The target is a Thoeris anti-defense 2-like domain-containing protein. Its binding site combines largely hydrophobic helical surfaces with a few strand residues and loops rich in polar and charged side chains.

Target sequence: MKFEEALKAMKAGSKAKLPSWGGYWYWSPEKETIIMHTKDGQELDIRETQSVVYTLQNILSDEWIIADEVNCPQLGGEATFSFGEAIKYLKRGSKVARKGWNGKKQYIQLATGISYKAADGEVVNCEHNAIGNMAVAFVGTSGVQMGWLASQADMLAEDWIFAEE

The starting design is a 79-residue minibinder that meets this site with two helices.

Starting sequence: DDEDDEPSDVHFDDPVAGRNYRRVRRRLRRAVRDILRENPGMSEERARELRALAAWLLEMYRQSLEARLAARDAALANQ

Computed backbone of the complex, before any changes:
């Protein structure tokens, strides 16, 4: 829709965005202005923008859509959490992923009761269920990697989600 | 240059507010000019819409300046 239609919707209580945005705009009846809610959760008054050219280019777009939980991650379609919370959920048996891991197809989970077959055919620890017999498994498109190594980027990320399936 | 072509009906007694208003007006005029230059196939209707949106942003900024001056005056009156 054109911005004029989006503005009318925002004044009626909707949130609006361009399709590529992680954030959205909404109308503040108290301030009588548009509040820009960034992908990082900052709220900025449109009247005080330092990026005037980008603001006008955005307003000129005819691709405006109503923001909802499907097209806007911040509206609860994808509740995100820190790595610390991801590990907590992992230990509870959940599958978790970075948002960008091709969605639901790549994830990590806690493996327990681990056994392996040695190259000589010997099976080791297949019946053992001790706490020390645990690993984080990465499940990807090419198979399962036992012993996933978290990068610093993974540990500092706050875009962790629950993986479905 | 084009920044001073059109006198404004908007007046602020406060010289800082006046300078801030003129600075934002200049930036908005420049932004409109740049967008039109980058989009030479833009229809007259779209160009008119762009100018109206820029004018709307400037008016919202003007109202913000008036509200700030009114809040400052109210604070001084309580001293």
């Amino acid at each position: 829709m054109k911005f004029e239609e989006a503005l009318k919707a925002m004044k009626a209580g909707s949130k609006a965005k361009l399709p590529s945005w992680g954030g959205y705009w909404y109308w503040s009846p108290e301030k009588e202005t548009i509040i820009m809610h960034t992908k990082d959760g900052q709220e900025l008054d449109i009247r005080e923008t330092q990026s005037v050219v980008y603001t006008l280019q955005n307003i000129l777009s005819d691709e405006w859509i109503i923001a909802d939980e499907v097209n806007c991650p911040q509206l609860g379609g994808e509740a995100t959490f820190s790595f610390g919370e991801a590990i907590k959920y992992l230990k509870r048996g959940s599958k978790v992923a970075r948002k960008g891991w091709n969605g639901k197809k790549q994830y990590i989970q806690l493996a327990t009761g681990i056994s392996y077959k040695a190259a000589d055919g010997e099976v080791v620890n297949c019946e053992h269920n001790a706490i020390g017999n645990m690993a984080v498994a990465f499940v990807g498109t090419s198979g399962v990697q036992m012993g996933w190594l978290a990068s610093q980027a993974d540990m500092l990320a706050e875009d962790w989600i629950f993986a479905e399936e | 240059d084009d920044e001073d072509d059109e006198p404004s009906d908007v007046h602020f007694d406060d010289p800082v507010a006046g300078r801030n208003y003129r600075r934002v007006r200049r930036r908005l005029r420049r932004a409109v000019r740049d967008i039109l230059r980058e989009n030479p196939g833009m229809s007259e209707e779209r160009a008119r819409e762009l100018r109206a949106l820029a004018a709307w942003l400037l008016e919202m900024y003007r109202q913000s300046l008036e509200a700030r001056l009114a809040a400052r005056d109210a604070a001084l009156a309580n001293q």

Every structure here is computed, and every verdict on binding comes from a prediction rather than a measurement. Each change is made to the binder's parent sequence, meaning the best design so far, and is carried forward only if the new design ranks higher.

Does R46K make this binder stickier to the target in the prediction? No, it is predicted to be about equally sticky. On binder helix 2, arginine rests against target L60 and hydrogen bonds to its backbone. Lysine does both and adds a salt bridge to target D62, but with no clear benefit, so the parent sequence stands.

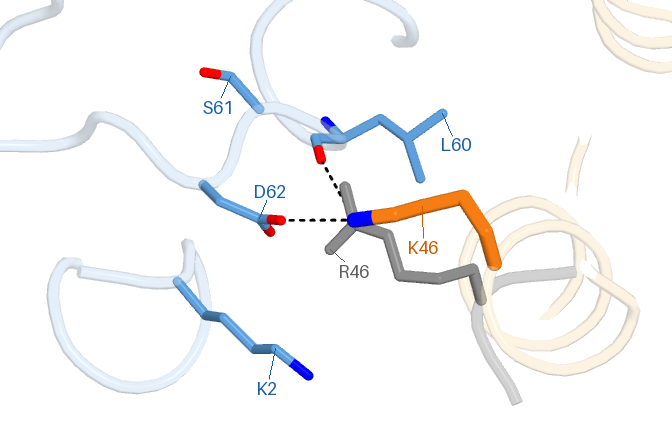
R46K beside target K2, L60, S61 and D62, with the old side chain in gray, the new one in orange and target residues in blue. Each close-up shows one of several predicted models, with close polar atoms joined by dashes; the description keeps to bonds found in a majority of the models.

Is I35Q an upgrade? No, it is a predicted downgrade. I35, on binder helix 1, lies against target L56 and Q57. The variant cannot be placed reliably on the target, but a polar amide is probably a poor substitute for isoleucine beside a leucine.

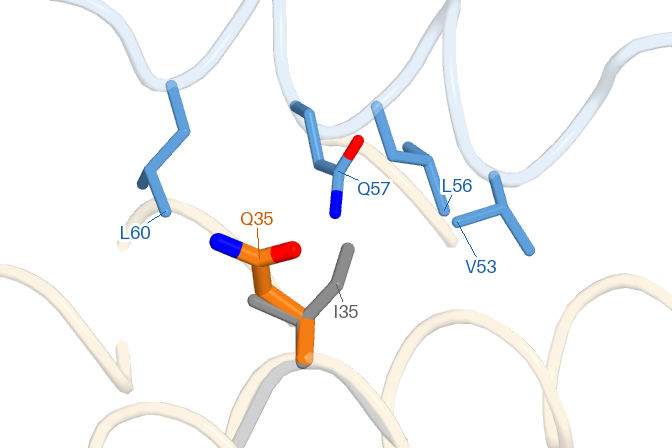
I35Q laid onto the earlier design's pose, with target V53, L56, Q57 and L60.

Does the design with R27E and R46K gain or lose predicted affinity compared with the parent sequence? It is computed to lose affinity. R27, on binder helix 1, donates a hydrogen bond to the backbone of target Q50, which glutamate's side chain cannot do. The new contacts are uncertain, but since R46K alone is neutral, R27E is the likely cause.

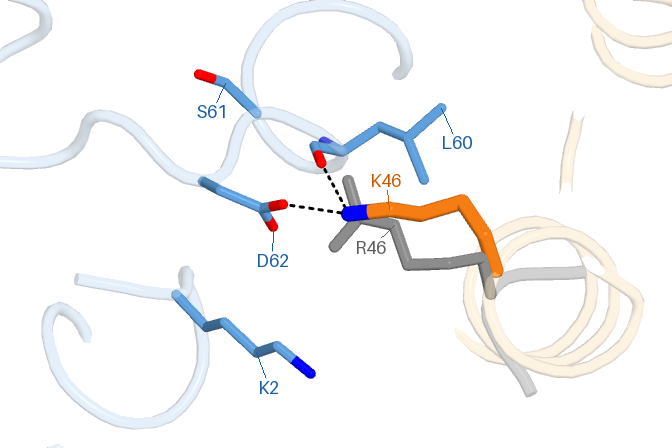
R46K, one of the two changes, near target K2, L60 and D62.

Do A31G and M60Q together weaken the modelled interaction? No, it is essentially unaffected. On binder helix 1, A31 sits against target V53, which glycine only grazes. On helix 2, M60 lies along target T33 and R47, whereas glutamine just brushes R47. Binder L53 also loses touch with target F3. The contacts do not explain why this costs so little, and neither change is kept.

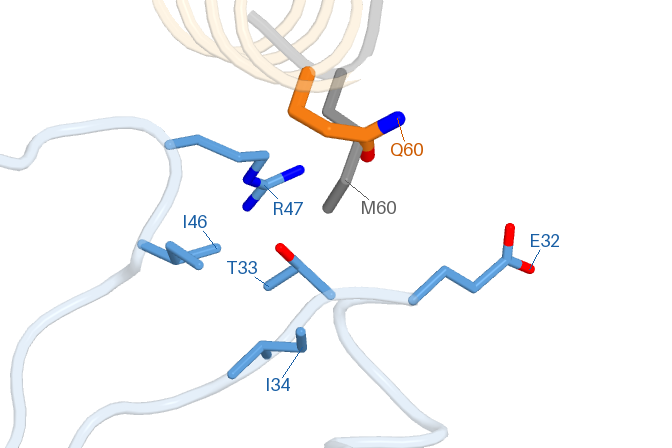
M60Q with target E32, T33, I34, I46 and R47.

Say D34Q goes into the binder: gain, loss, or no real change in predicted binding? A gain. Aspartate at this helix 1 position has no lasting contact with the target, while glutamine reaches target V53. A longer, uncharged side chain plausibly suits that hydrophobic neighbor better. D34Q joins the parent sequence.

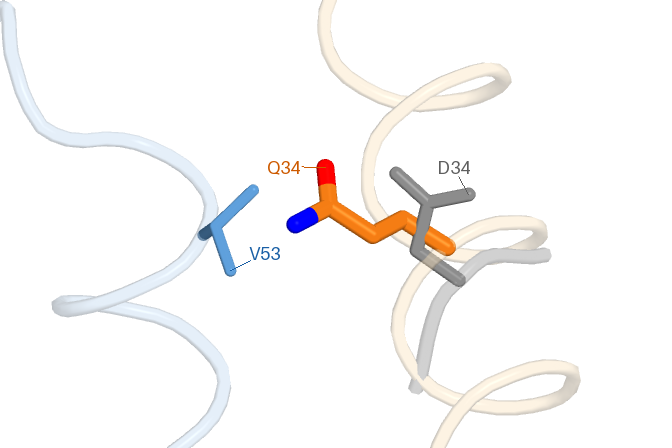
D34Q next to target V53.

Is R46Y expected to make the binder stickier? No, it is predicted to be far less sticky. The parent's arginine both touches target L60 and bonds to its backbone. No dependable arrangement emerges for tyrosine, whose rigid ring may be unable to reach that backbone as a flexible chain does.

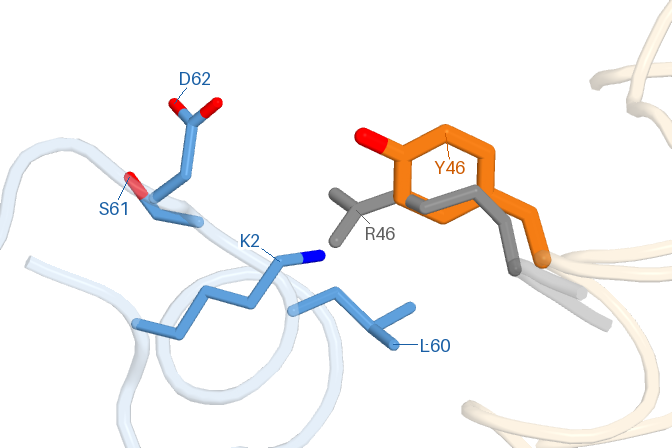
R46Y with target K2, L60, S61 and D62.

Is A31E an upgrade? No, it is a large predicted downgrade. Binder A31 fits closely against target V53, and where glutamate would settle is unclear. Since glycine is tolerated here alongside M60Q, the trouble is probably extra bulk and charge against a hydrophobic surface.

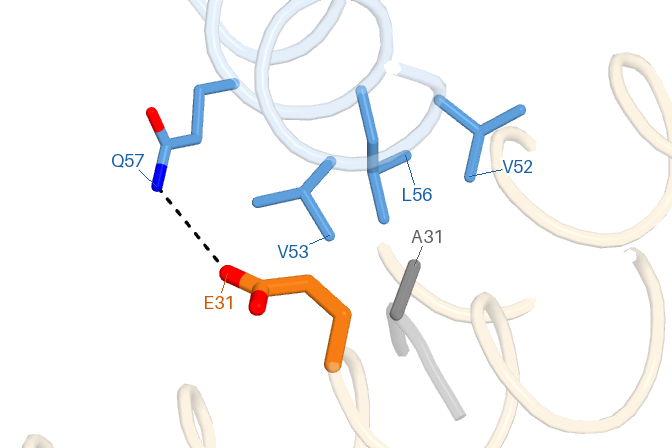
A31E among target V52, V53, L56 and Q57.

Does the design with V24M and R46K gain or lose computed affinity? It gains a great deal in the prediction. V24, on binder helix 1, has no stable target contact, while methionine lightly touches target R47 and V52. Lysine preserves the links to target L60 and adds a salt bridge to target D62, though it lies near the like charge of target K2. Elsewhere, binder R27 gains a hydrogen bond to the backbone of target T49, binder E49 meets target L60 but nears target D62, and binder L53 leaves target F3. The earlier neutrality of R46K hints that methionine matters. Both changes enter the parent sequence.

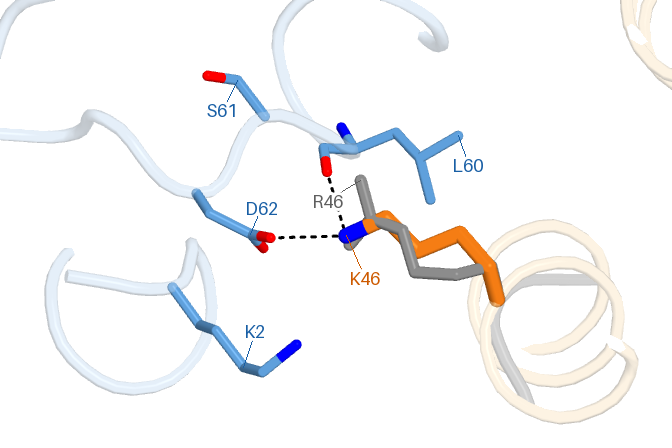
R46K, made together with V24M, beside target K2, L60 and D62.

Does S64E weaken the predicted interaction? No, it stays much the same. Serine, on binder helix 2, touches target R47. Glutamate forms a salt bridge with that arginine and also touches target E48, but it brings its negative charge close to target D45 and E48. Attraction and repulsion may cancel, and the parent sequence keeps serine.

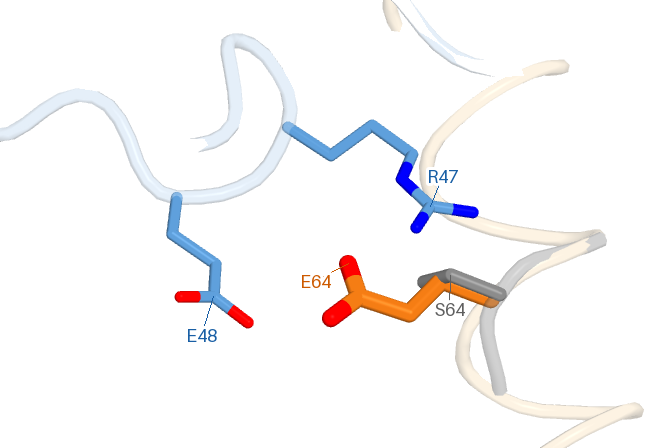
S64E with target R47 and E48.

Suppose the binder carries K46F: gain, loss, or no real change in modelled binding? A heavy loss. Phenylalanine still leans on target L60 but gives up the backbone hydrogen bond and the salt bridge to target D62. Together with the tyrosine result, this suggests that the position needs a flexible, positively charged hydrogen bond donor.

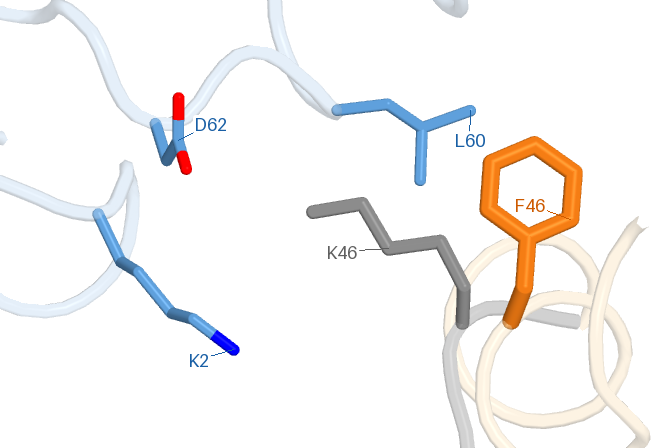
K46F near target K2, L60 and D62.

Does A54I make the binder stickier in the model? No, it is expected to be much less sticky. A54, on binder helix 2, sits directly against target L56. The variant has no trustworthy placement, and a reasonable inference is that branched isoleucine overfills a space suited to a methyl group.

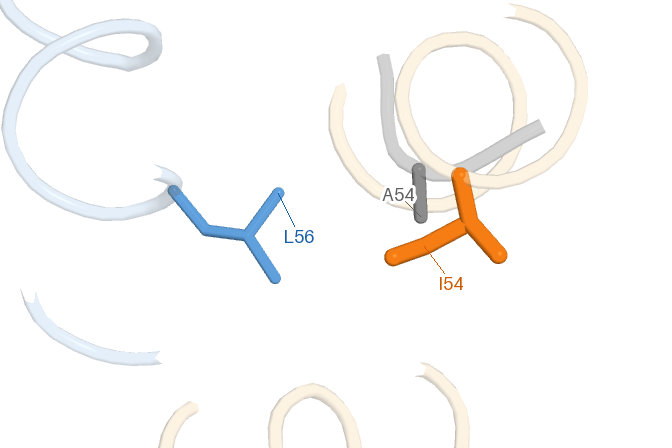
A54I facing target L56.

Is E49D an upgrade? No, the prediction makes it more of a sidegrade. E49, on binder helix 2, pairs with target K2 and touches target L60, while the shorter aspartate hardly reaches either. Binder E45 picks up a salt bridge to target K2, which may compensate. The change is not carried forward.

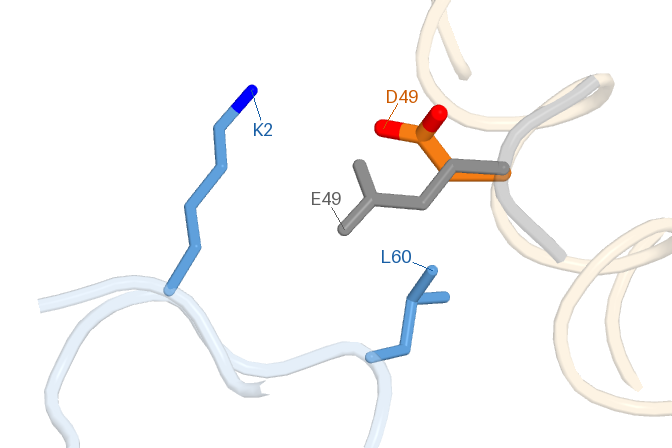
E49D beside target K2 and L60.

Does the design with E49L and W56I gain or lose predicted affinity? It loses a great deal. Leucine cannot keep binder E49's salt bridge to target K2, and isoleucine replaces the broad ring that binder W56, also on helix 2, lays against target F3 and L7. Either loss could matter, and the new contacts are too uncertain to tell them apart.

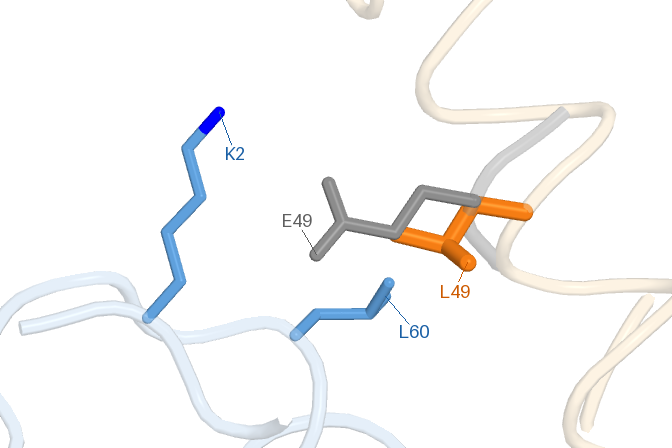
E49L, one change of the pair, with target K2 and L60.

Does K46R weaken the computed interaction? No, it is essentially unaffected, and lysine stays. Arginine lacks the salt bridge to target D62 but retains the packing and backbone hydrogen bond at target L60, so the bridge looks dispensable. Because this design undoes R46K while keeping M24, it points to V24M as the main source of their joint gain, although methionine's light contacts hardly explain its size.

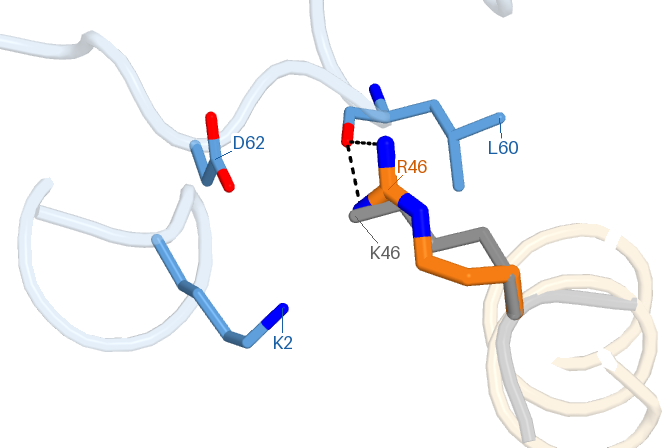
K46R with target K2, L60 and D62.

Say M42W and L53N go in together: gain, loss, or no real change in predicted binding? No real change. In a binder loop, M42 only skims target L60, whereas tryptophan settles against it. On helix 2, L53 touches target I59 and L60, and asparagine keeps only I59. Binder L28 and K46 also lose packing against target L56 and L60, respectively. These shifts may offset one another, and neither change is kept.

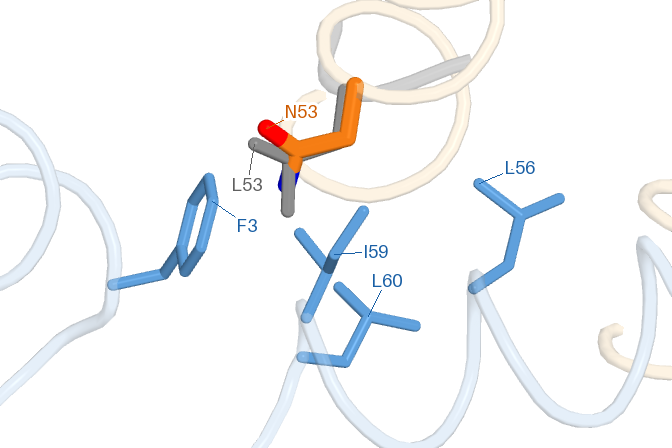
L53N among target F3, L56, I59 and L60.

Are Q34M and I35G predicted to make the binder stickier? No, far less sticky. In the parent sequence, Q34 touches target V53, and I35 spans target V53, L56 and Q57. The variant cannot be positioned with confidence. Losing isoleucine's side chain for a helix-loosening glycine is a plausible cause, in line with I35Q, but Q34M may contribute.

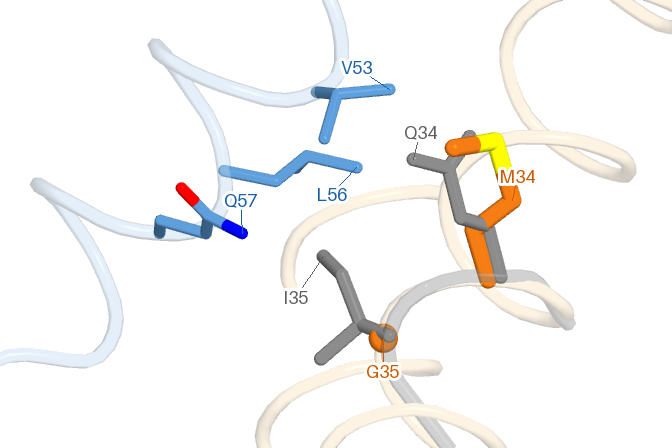
I35G and Q34M with target V53, L56 and Q57.

Is L53A an upgrade? Yes, a predicted upgrade. Alanine keeps leucine's contact with target I59 and drops the one with target L60, while binder W56 now reaches I59 too. A small, helix-friendly residue may give the tryptophan room, apparently outweighing the loss of binder R27's hydrogen bond to target Q50 and binder E49's contact with target L60. L53A is kept.

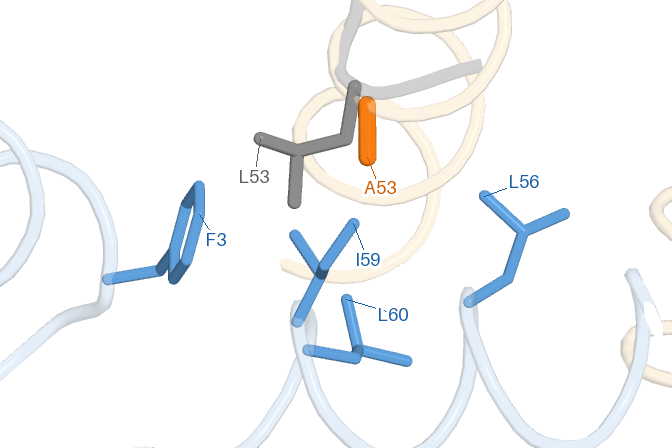
L53A beside target F3, L56, I59 and L60.

The best design overall carries V24M, D34Q, R46K and L53A. It ranks far above the start, and its interface is predicted with confidence.

Final sequence: DDEDDEPSDVHFDDPVAGRNYRRMRRRLRRAVRQILRENPGMSEEKARELRAAAAWLLEMYRQSLEARLAARDAALANQ

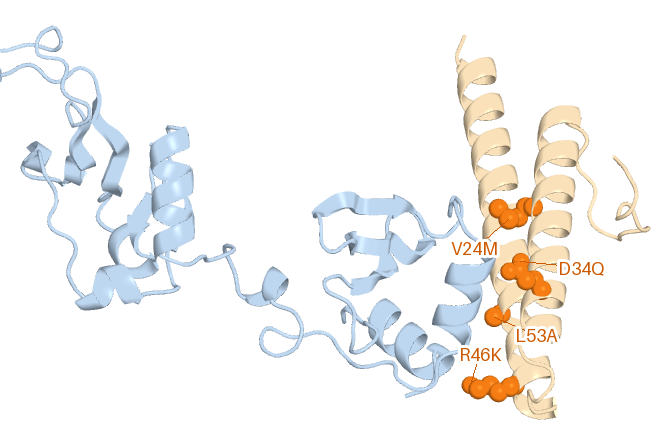
The whole final complex, with the target in pale blue, the binder in pale orange and the side chains that differ from the start as orange spheres.

Against this target, the predictions favor a binder whose first helix covers target V52, V53 and L56, using L28, a small residue at 31, glutamine at 34 and hydrophobic I35. They also prefer methionine to valine at binder position 24, and arginine at 27 to bond with the target's loop backbone.

On the second helix, they favor lysine or arginine at 46 to reach the backbone of target L60, and alanine at 53 and 54. Binder W56 covers target F3, L7, I34 and I59, while binder E49 pairs with target K2. Binder L50 and L57 add hydrophobic packing and R68 pairs with target E48, though these three are never varied. Binder positions 42, 60 and 64 appear more forgiving.

The predictions disfavor aromatic rings at binder position 46, bulk at 54, glutamate at 27 or 31, a polar or missing side chain at 35, and replacing E49 and W56 together with aliphatic residues.